Interviewer: The target is a retropepsin-like aspartic protease from Flavobacteriaceae, possibly a single domain of it: MTKIKAFTLKVPHRINVLKTKCGVSDAVPLGGGSANPLVLKEYEAIWDTGATGTVITAKVAKELGLKPTGVVTSHHAGGSHRVNTYLVNIYLPNKINVVGVKVVEAILSGNTEMLIGMDIISLGDFAFTNFKGTSCFTFRIPSTKQIDYVQEDKIRVAKKNPVKSSYQRRGKGKGKGKGR

The starting minibinder is: DDDSEDEDNYNFSKYMKEVAKEMLKELAKLIKKYIKKGLTGSKKYKNLVKQFKSLLKSFKEFLKKQ

Here is the predicted structure of the unmutated complex.
């Protein structure tokens, strides 16, 4: 049975950046790899639905002693270039572990250490709401529910107007005094 | 509610310590297995020992943050 794990971050004001702590380690198999050390460190990650993949800086890769596992083409203003990839394990809040994540090296603005991208977000259920000025960010693995506000509206309207049209065809038009 | 304290920060540091501890336990079991098989000259054994030593340093760093 797959255990459902989730975390929630609530803030009593609106936020425009979704950040969490995460742990990162090299995903080299135990006893495998050519002399890679196994280092585990905490980083702050921005959650970014606009990123196709999860990203770390060169500084983070160096601190963890990571060796490249491949290269990919990165597109930016002025053209494209090849950047290193690494294989890591990512430890999210409330014991949510993501094993064997291919992360791409990038230059990030400010003090940003890493981005959590759609490769991770798509593994579960991701929601961000701002009801009454309280920002609530939550994530759950595995995915167990589809949220569809259009479908919610259809169900709400149908509950307001249940099978009343069949009653109206039989002469019970107004929906008042349902005689059941 | 000040009595609720900052559970998230405390829990995450504790979480990382437990992750490192569990990985050290797995490494120790594999190291013992290779010793019993007489495989201490193998590349895999040397890698296990290196991984154990570096992860122990990480674990000690999380202990300092407690």
């Amino acid at each position: 049975m797959t255990k459902i794990k989730a975390f929630t971050l609530k803030v009593p004001h609106r936020i425009n950046v979704l950040k969490t702590k995460c742990g990162v380690s090299d995903a080299v198999p135990l006893g495998g790899g050519s002399a890679n050390p196994l280092v585990l460190k905490e980083y702050e990650a921005i959650w970014d639905t606009g990123a196709t993949g999860t990203v770390i800086t060169a500084k983070v890769a160096k601190e963890l002693g990571l060796k490249p596992t491949g290269v990919v083409t990165s597109h930016h203003a002025g053209g494209s270039h090849r950047v290193n990839t690494y294989l890591v394990n990512i430890y999210l809040p409330n014991k949510i572990n993501v094993v064997g994540v291919k992360v791409v090296e990038a230059i990030l603005s400010g003090n940003t250490e890493m981005l959590i991208g759609m490769d991770i977000i798509s593994l579960g259920d991701f929601a961000f709401t701002n009801f009454k000025g309280t920002s609530c960010f939550t994530f759950r693995i595995p995915s167990t529910k589809q949220i569809d506000y259009v479908q919610e509206d259809k169900i709400r309207v149908a509950k307001k107007n249940p099978v009343k049209s069949s009653y109206q065809r039989r002469g019970k038009g107004k929906g008042k005094g349902k005689g059941r | 509610d000040d009595d609720s304290e900052d559970e998230d920060n405390y829990n995450f540091s504790k979480y990382m310590k437990e992750v490192a501890k569990e990985m050290l336990k797995e490494l120790a079991k594999l190291i013992k297995k290779y010793i019993k098989k007489g495989l201490t000259g193998s590349k895999k054994y040397k890698n296990l020992v290196k991984q154990f030593k570096s992860l122990l340093k990480s674990f000690k760093e999380f202990l300092k943050k407690q």

Designer: Every structure and binding outcome here comes from prediction, with nothing measured.

Interviewer: The first variant is D3Y+A20F. Binder Asp3, in a loop, has no lasting contact, and Ala20, in the first helix, grazes target Leu40. What happens?

Designer: It is predicted to bind better and becomes the parent sequence. Tyr3 reaches target Leu9, and Phe20 rests against Leu40. Both rings plausibly cover hydrophobic surface, though their contributions can't be separated.

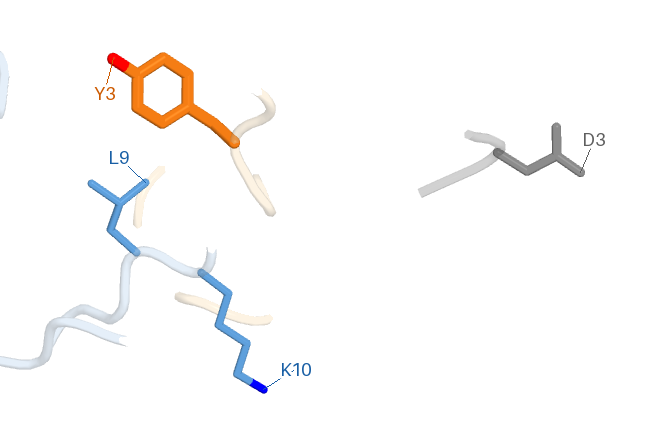
D3Y near target Leu9 and Lys10, with the old binder laid onto the new pose, the old side chain gray, the new orange and target residues blue. Throughout, dashed lines are the polar contacts of just the one model drawn; the discussion ignores those that don't recur across predictions.

Interviewer: What about E7Y+Q51R? Binder Glu7 is an unengaged loop residue, while Gln51, in the second helix, touches target Leu30 and Leu38 and hydrogen-bonds to the Pro29 and Gly31 backbone.

Designer: The pair is predicted to stabilize the complex, so both carry forward, and the pose shifts. Tyr7 lies against target Leu9, Thr20 and Pro93 and hydrogen-bonds to the Thr8 and Lys21 backbone. Binder residues 3 and 5 also pair with the target strand at Ala6 and Thr8. Arg51 forms a salt bridge with target Asp26 and bonds to the Asn36 backbone. Either new anchor could explain the gain.

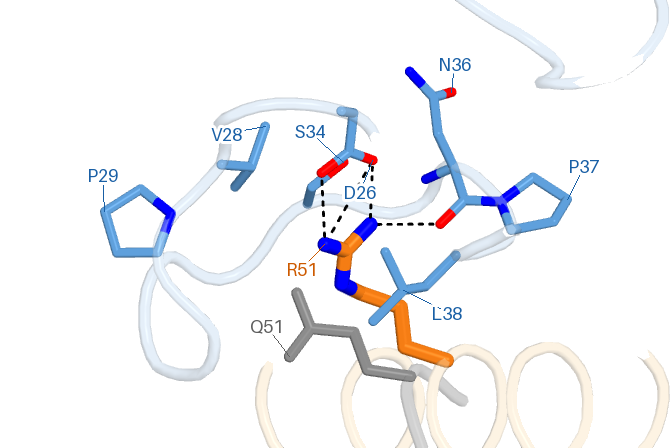
Q51R with target Asp26, Ser34, Asn36 and Leu38.

Interviewer: Then Y3F+S4T+S58Q. Binder Tyr3 pairs with the backbone of target Ile4 and Ala6, Ser4 skims Ala6 and Asn94, and Ser58 skims Leu38 through Leu40.

Designer: This underperforms in silico and is dropped. Phe3 keeps the pairing, Thr4 meets target Ala6, and Gln58 bonds to the Leu38 and Leu40 backbone. However, binder Arg51 loses its salt bridge, which may outweigh those additions.

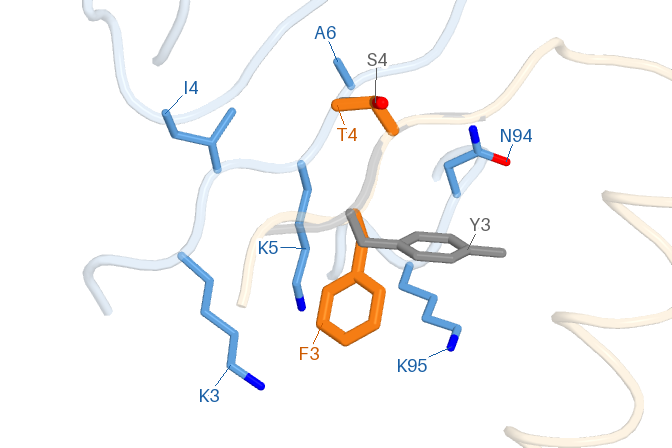
Y3F+S4T with target Ile4, Lys5, Ala6 and Asn94.

Interviewer: How about E5V+F20L? Binder Glu5, in the short strand, pairs with target Ala6 and Thr8 and touches Asn94. Phe20 covers target Leu40.

Designer: Binding is predicted to be worse. Val5 preserves the pairing and adds target Phe7, and Leu20 still meets Leu40. The smaller leucine may cover it less well, and the binder's bridge to target Asp26 disappears again.

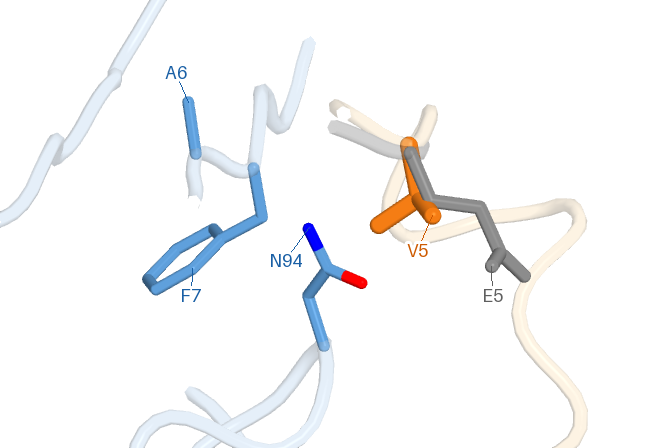
E5V with target Ala6, Phe7 and Asn94.

Interviewer: Consider Y3L+Y7L+S54I. Binder Tyr3 pairs with the target strand, Tyr7 spans target Leu9, Thr20, Lys21 and Pro93, and Ser54 touches Pro37 and Leu38, bonding to the latter's backbone.

Designer: Together they are predicted to destabilize the complex. Leu3 pairs only with target Ala6, Leu7 loses Thr20 and Lys21, and Ile54 retains only Pro37. Neither leucine nor isoleucine has a hydroxyl, so lost backbone recognition is a plausible cause. The Asp26 bridge goes too.

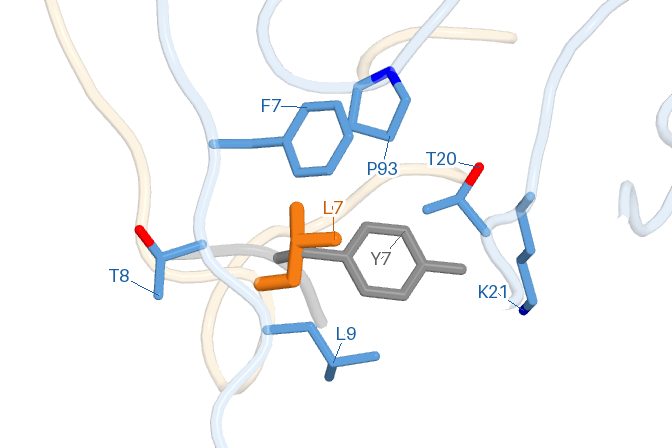
Y7L with target Leu9, Thr20, Lys21 and Pro93.

Interviewer: Now N9P+Y15N+V19I, all in the first helix. Binder Asn9 brushes target Lys21, Tyr15 touches Tyr91 and Lys95 and bonds to Asn97, and Val19 touches Tyr91.

Designer: This variant outperforms in silico and takes over as the parent sequence. Asn15 sits against target Asn94 and Lys95, and Ile19 spans Tyr91 and Lys95. The larger isoleucine may use room the tyrosine vacates. Pro9 makes no persistent contact, but proline often suits the start of a helix.

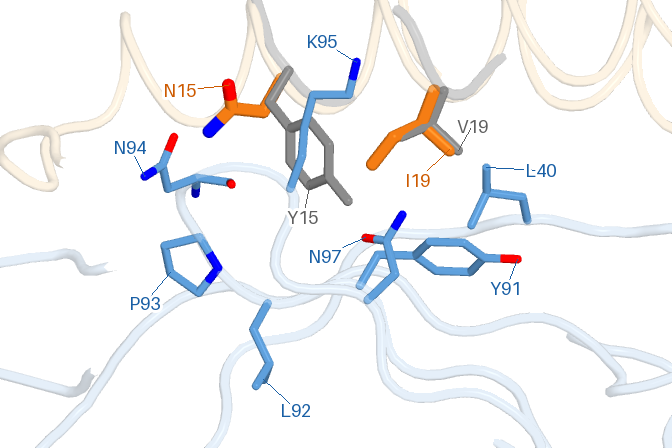
Y15N+V19I with target Tyr91, Asn94, Lys95 and Asn97.

Interviewer: And S4I+F62R? Binder Ser4 rests on target Ala6, and Phe62, late in the second helix, on Glu42.

Designer: The prediction is worse binding. Arg62 gains a salt bridge with target Glu42, but Ile4 only skims Ala6 and Asn94. Perhaps a branched side chain fits poorly there, or the exposed bridge is worth less than the ring it replaces.

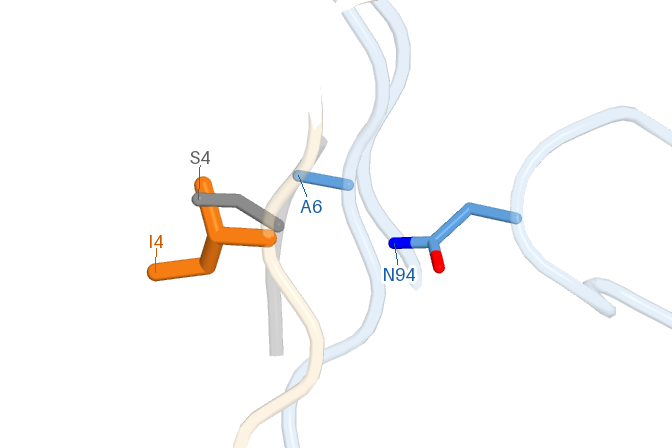
S4I with target Ala6 and Asn94.

Interviewer: Take E5Q+M16L+F20G. Binder Glu5 pairs with the target strand and bonds to the Asn94 backbone, Met16 touches target Gly23 and Leu40, and Phe20 covers Leu40.

Designer: It underperforms the parent sequence in silico. Leu16 adds target Glu42 and Tyr91, but Gln5 loses the Asn94 bond and Gly20 hardly reaches Leu40. Glycine removes hydrophobic cover and tends to loosen helices, making it a reasonable suspect.

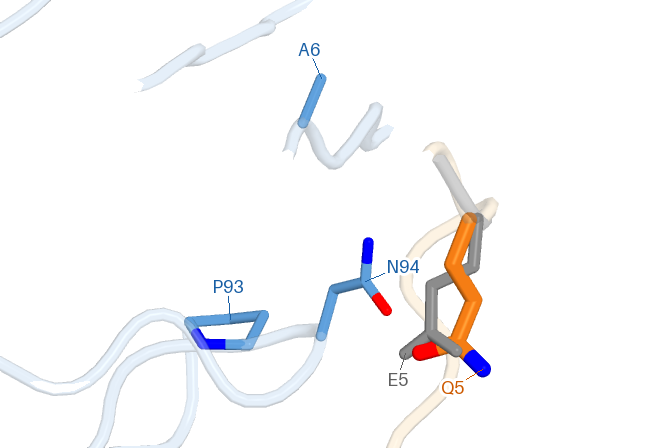
E5Q with target Ala6, Pro93 and Asn94.

Interviewer: What of F12Y+R51I+L55F? Binder Phe12 sits among target Lys21, Cys22, Glu42 and Pro93. Arg51 bridges to Asp26 and touches Val28, Ser34, Asn36 and Leu38. Leu55 meets Leu38 through side chain and backbone.

Designer: A less stable complex is predicted. Phe55 adds target Leu40, but Tyr12 loses Pro93 and Ile51 keeps only Leu38. Isoleucine lacks arginine's reach and charge, which probably contributes.

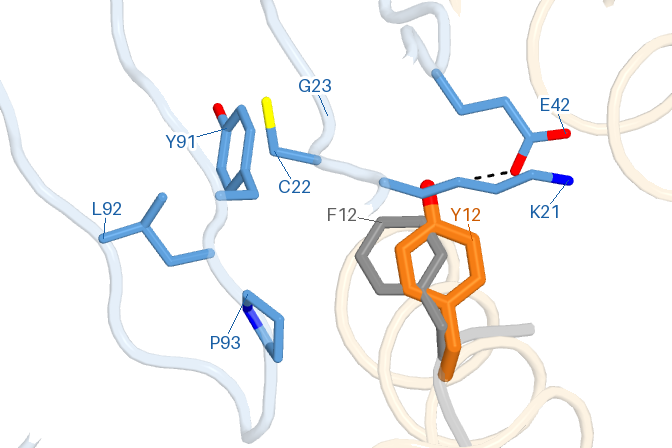
F12Y with target Lys21, Cys22, Glu42 and Pro93.

Interviewer: Next is Y3F+L55V+Q66K. Binder Tyr3 touches target Ile4 and bonds through its backbone to Ala6 and Asn94, Leu55 holds Leu38, and terminal Gln66 grazes Glu42.

Designer: This one is predicted to bind worse. Phe3 keeps those bonds but leaves target Ile4, Val55 loses the backbone bond to Leu38, and Lys66 finds no partner. Valine suits helices less than leucine does, which might disturb that contact.

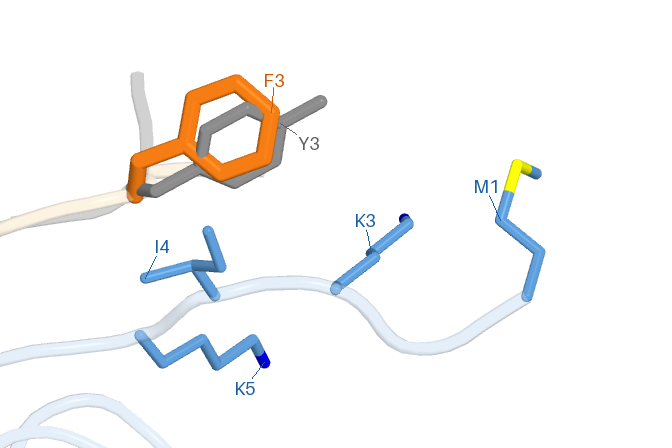
Y3F with target Lys3, Ile4 and Lys5.

Interviewer: How does N15M+E22V fare? Binder Asn15 touches target Asn94 and Lys95, and Glu22 forms a salt bridge with Lys95.

Designer: Predicted binding is about the same, so the parent sequence stays. Met15 spreads along target Tyr91 through Lys95, while Val22 loses contact. Extra packing may offset the missing bridge, or neither may matter much.

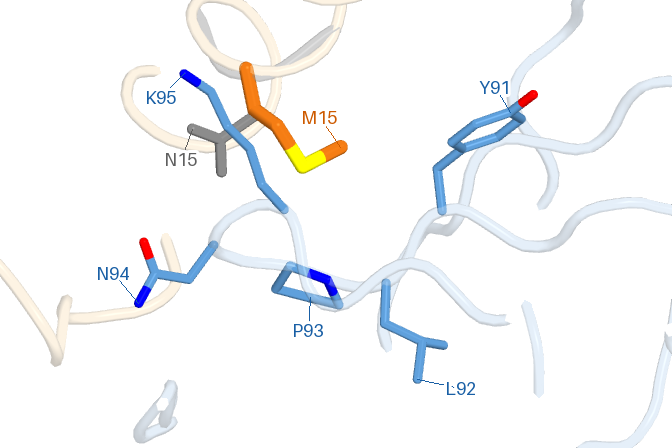
N15M with target Tyr91 through Lys95.

Interviewer: And L48A+K50I, in the second helix? Binder Leu48 lightly brushes target Leu30, as Lys50 does Ala35.

Designer: They perform on a par with the parent sequence in silico and aren't kept. Ala48 is out of contact, and Ile50 reaches target Pro37. Both positions seem peripheral.

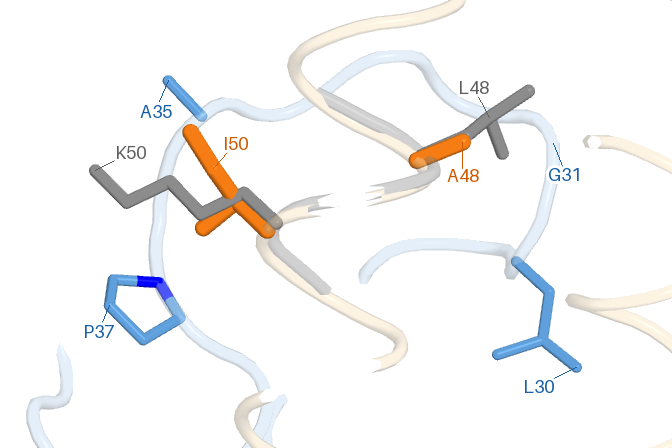
L48A+K50I with target Leu30, Ala35 and Pro37.

Interviewer: What about Y3D+K50F? Binder Tyr3 contacts target Ile4, Ala6 and Asn94, and Lys50 skims Ala35.

Designer: Predicted stability is essentially unchanged, and the parent sequence stands. Asp3 keeps the backbone bonds and forms salt bridges with target Lys3 and Lys5, while Phe50 lies along Ala35 through Pro37. Since this restores the starting aspartate, tyrosine appears dispensable here, at least alongside Phe50.

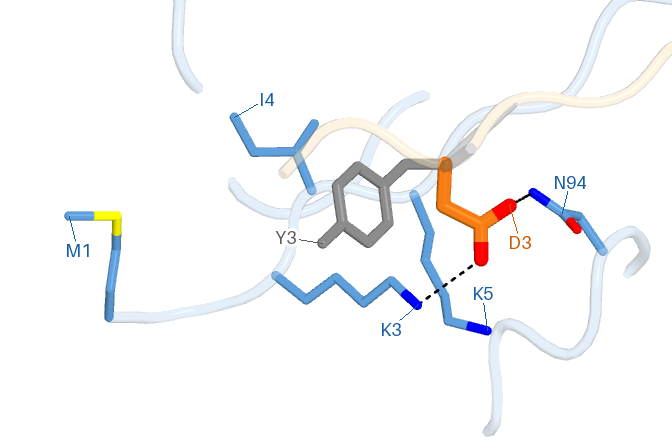
Y3D with target Lys3, Ile4, Lys5 and Asn94.

Interviewer: Then I19M+L55M. Binder Ile19 touches target Tyr91 and Lys95, and Leu55 holds Leu38.

Designer: The methionines are predicted to destabilize the complex. Both reach target Leu40, but Met19 leaves Lys95, as do binder Asn15 and Glu18. Weaker coverage of Lys95, or methionine's greater flexibility, may be the cost.

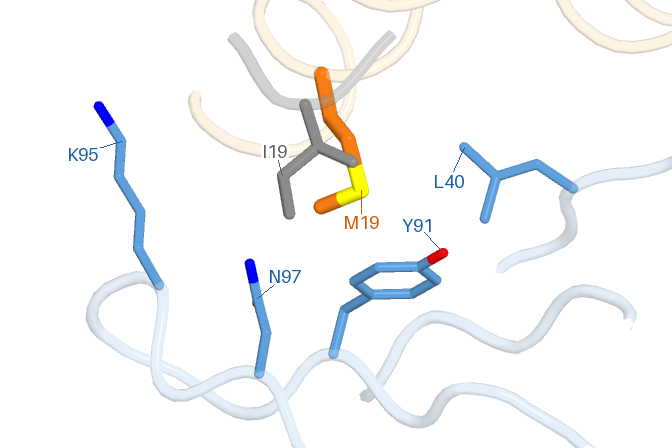
I19M with target Leu40, Tyr91 and Lys95.

Interviewer: Consider F12L+R51K. Binder Phe12 occupies the patch by target Cys22 and Pro93, and Arg51 bridges to Asp26.

Designer: That pair underperforms in silico. Leu12 only skims the patch. Lys51 bonds to the target's Ser34 and Asn36 backbone but misses Asp26. Conserving hydrophobicity and charge seems insufficient, with shape probably mattering at one or both sites.

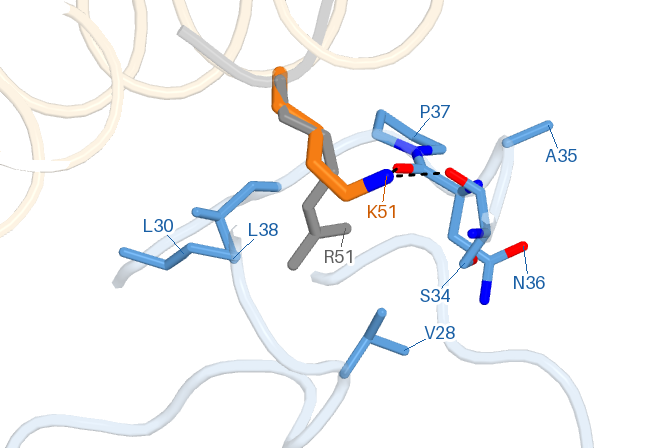
R51K with target Val28, Ser34, Asn36 and Leu38.

Interviewer: What happens with M23N+R51Y+Q66R? Binder Met23 rests on target Leu30, Arg51 links Asp26 with the loop around Ser34, and Gln66 grazes Glu42.

Designer: It is predicted to bind worse. Tyr51 fits along the target loop but cannot form the salt bridge, polar Asn23 hardly meets target Leu30, and Arg66 stays unengaged. The lost bridge and lost hydrophobic cover could both contribute.

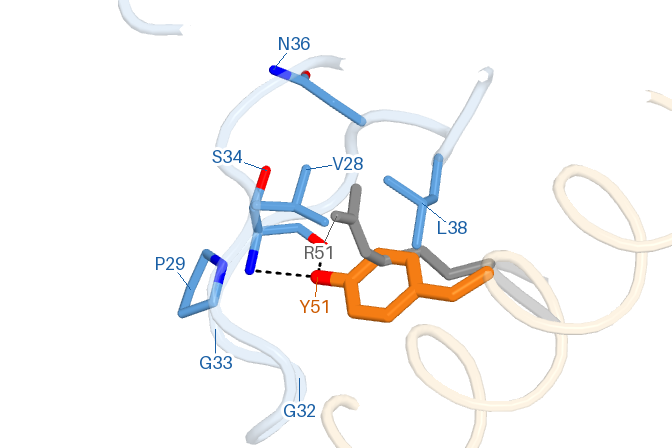
R51Y with target Val28, Gly32, Ser34 and Leu38.

Interviewer: And Y7L+L27I? Binder Tyr7 contacts target Thr8, Leu9, Thr20, Lys21 and Pro93, and Leu27 touches target Leu30.

Designer: The complex is predicted to be less stable. Ile27 keeps its contact, whereas Leu7 retains only target Thr8 and Pro93. As in the earlier Leu7 variant, Thr20 and the Lys21 bond are lost, suggesting that tyrosine's ring and hydroxyl are useful.

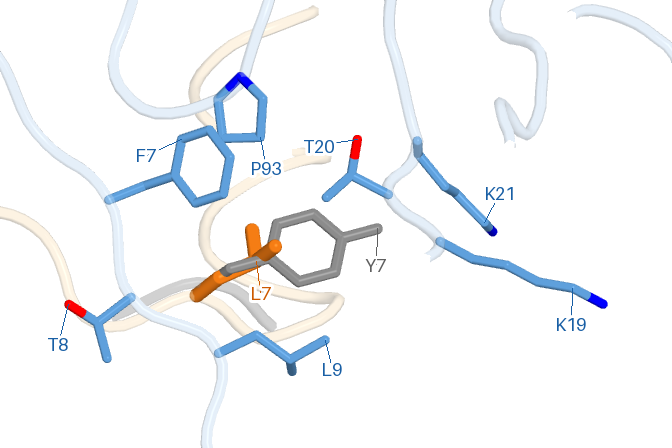
Y7L with target Thr8, Leu9, Thr20, Lys21 and Pro93.

Interviewer: Which design comes out best overall?

Designer: The one carrying D3Y+E7Y+N9P+Y15N+V19I+A20F+Q51R. It has a confidently predicted interface and is predicted to bind far better than the start: DDYSEDYDPYNFSKNMKEIFKEMLKELAKLIKKYIKKGLTGSKKYKNLVKRFKSLLKSFKEFLKKQ

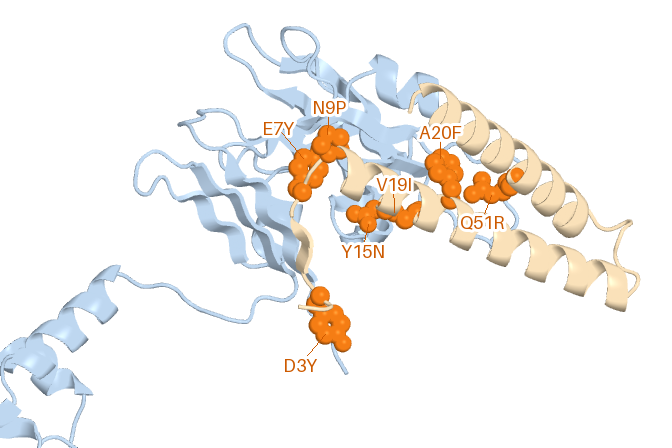
The final complex, with the target pale blue, the binder pale orange and side chains differing from the start as orange spheres.

Interviewer: So what does this target want from a binder?

Designer: The predictions favor an N-terminal segment whose backbone pairs with target Ala6 and Thr8, with tyrosine at binder position 7 reaching Thr20, Lys21 and Pro93. In the first helix, they favor Phe12 by target Cys22 and Pro93, Ile19 against Tyr91 and Lys95, Met16 and Phe20 over Leu40, and hydrophobic residues at 23 and 27 against target Leu30. In the second, they favor Arg51 reaching target Asp26, with Ser54 and Leu55 holding Leu38. Binder positions 15, 22, 48 and 50 look more tolerant.

They disfavor shrinking the aromatics at 7, 12 or 20, replacing Arg51 even with lysine, and exchanging Leu55 for other hydrophobic residues. Added contacts or salt bridges alone don't ensure better predicted binding. Since every variant combines changes, these preferences for individual positions remain inferences.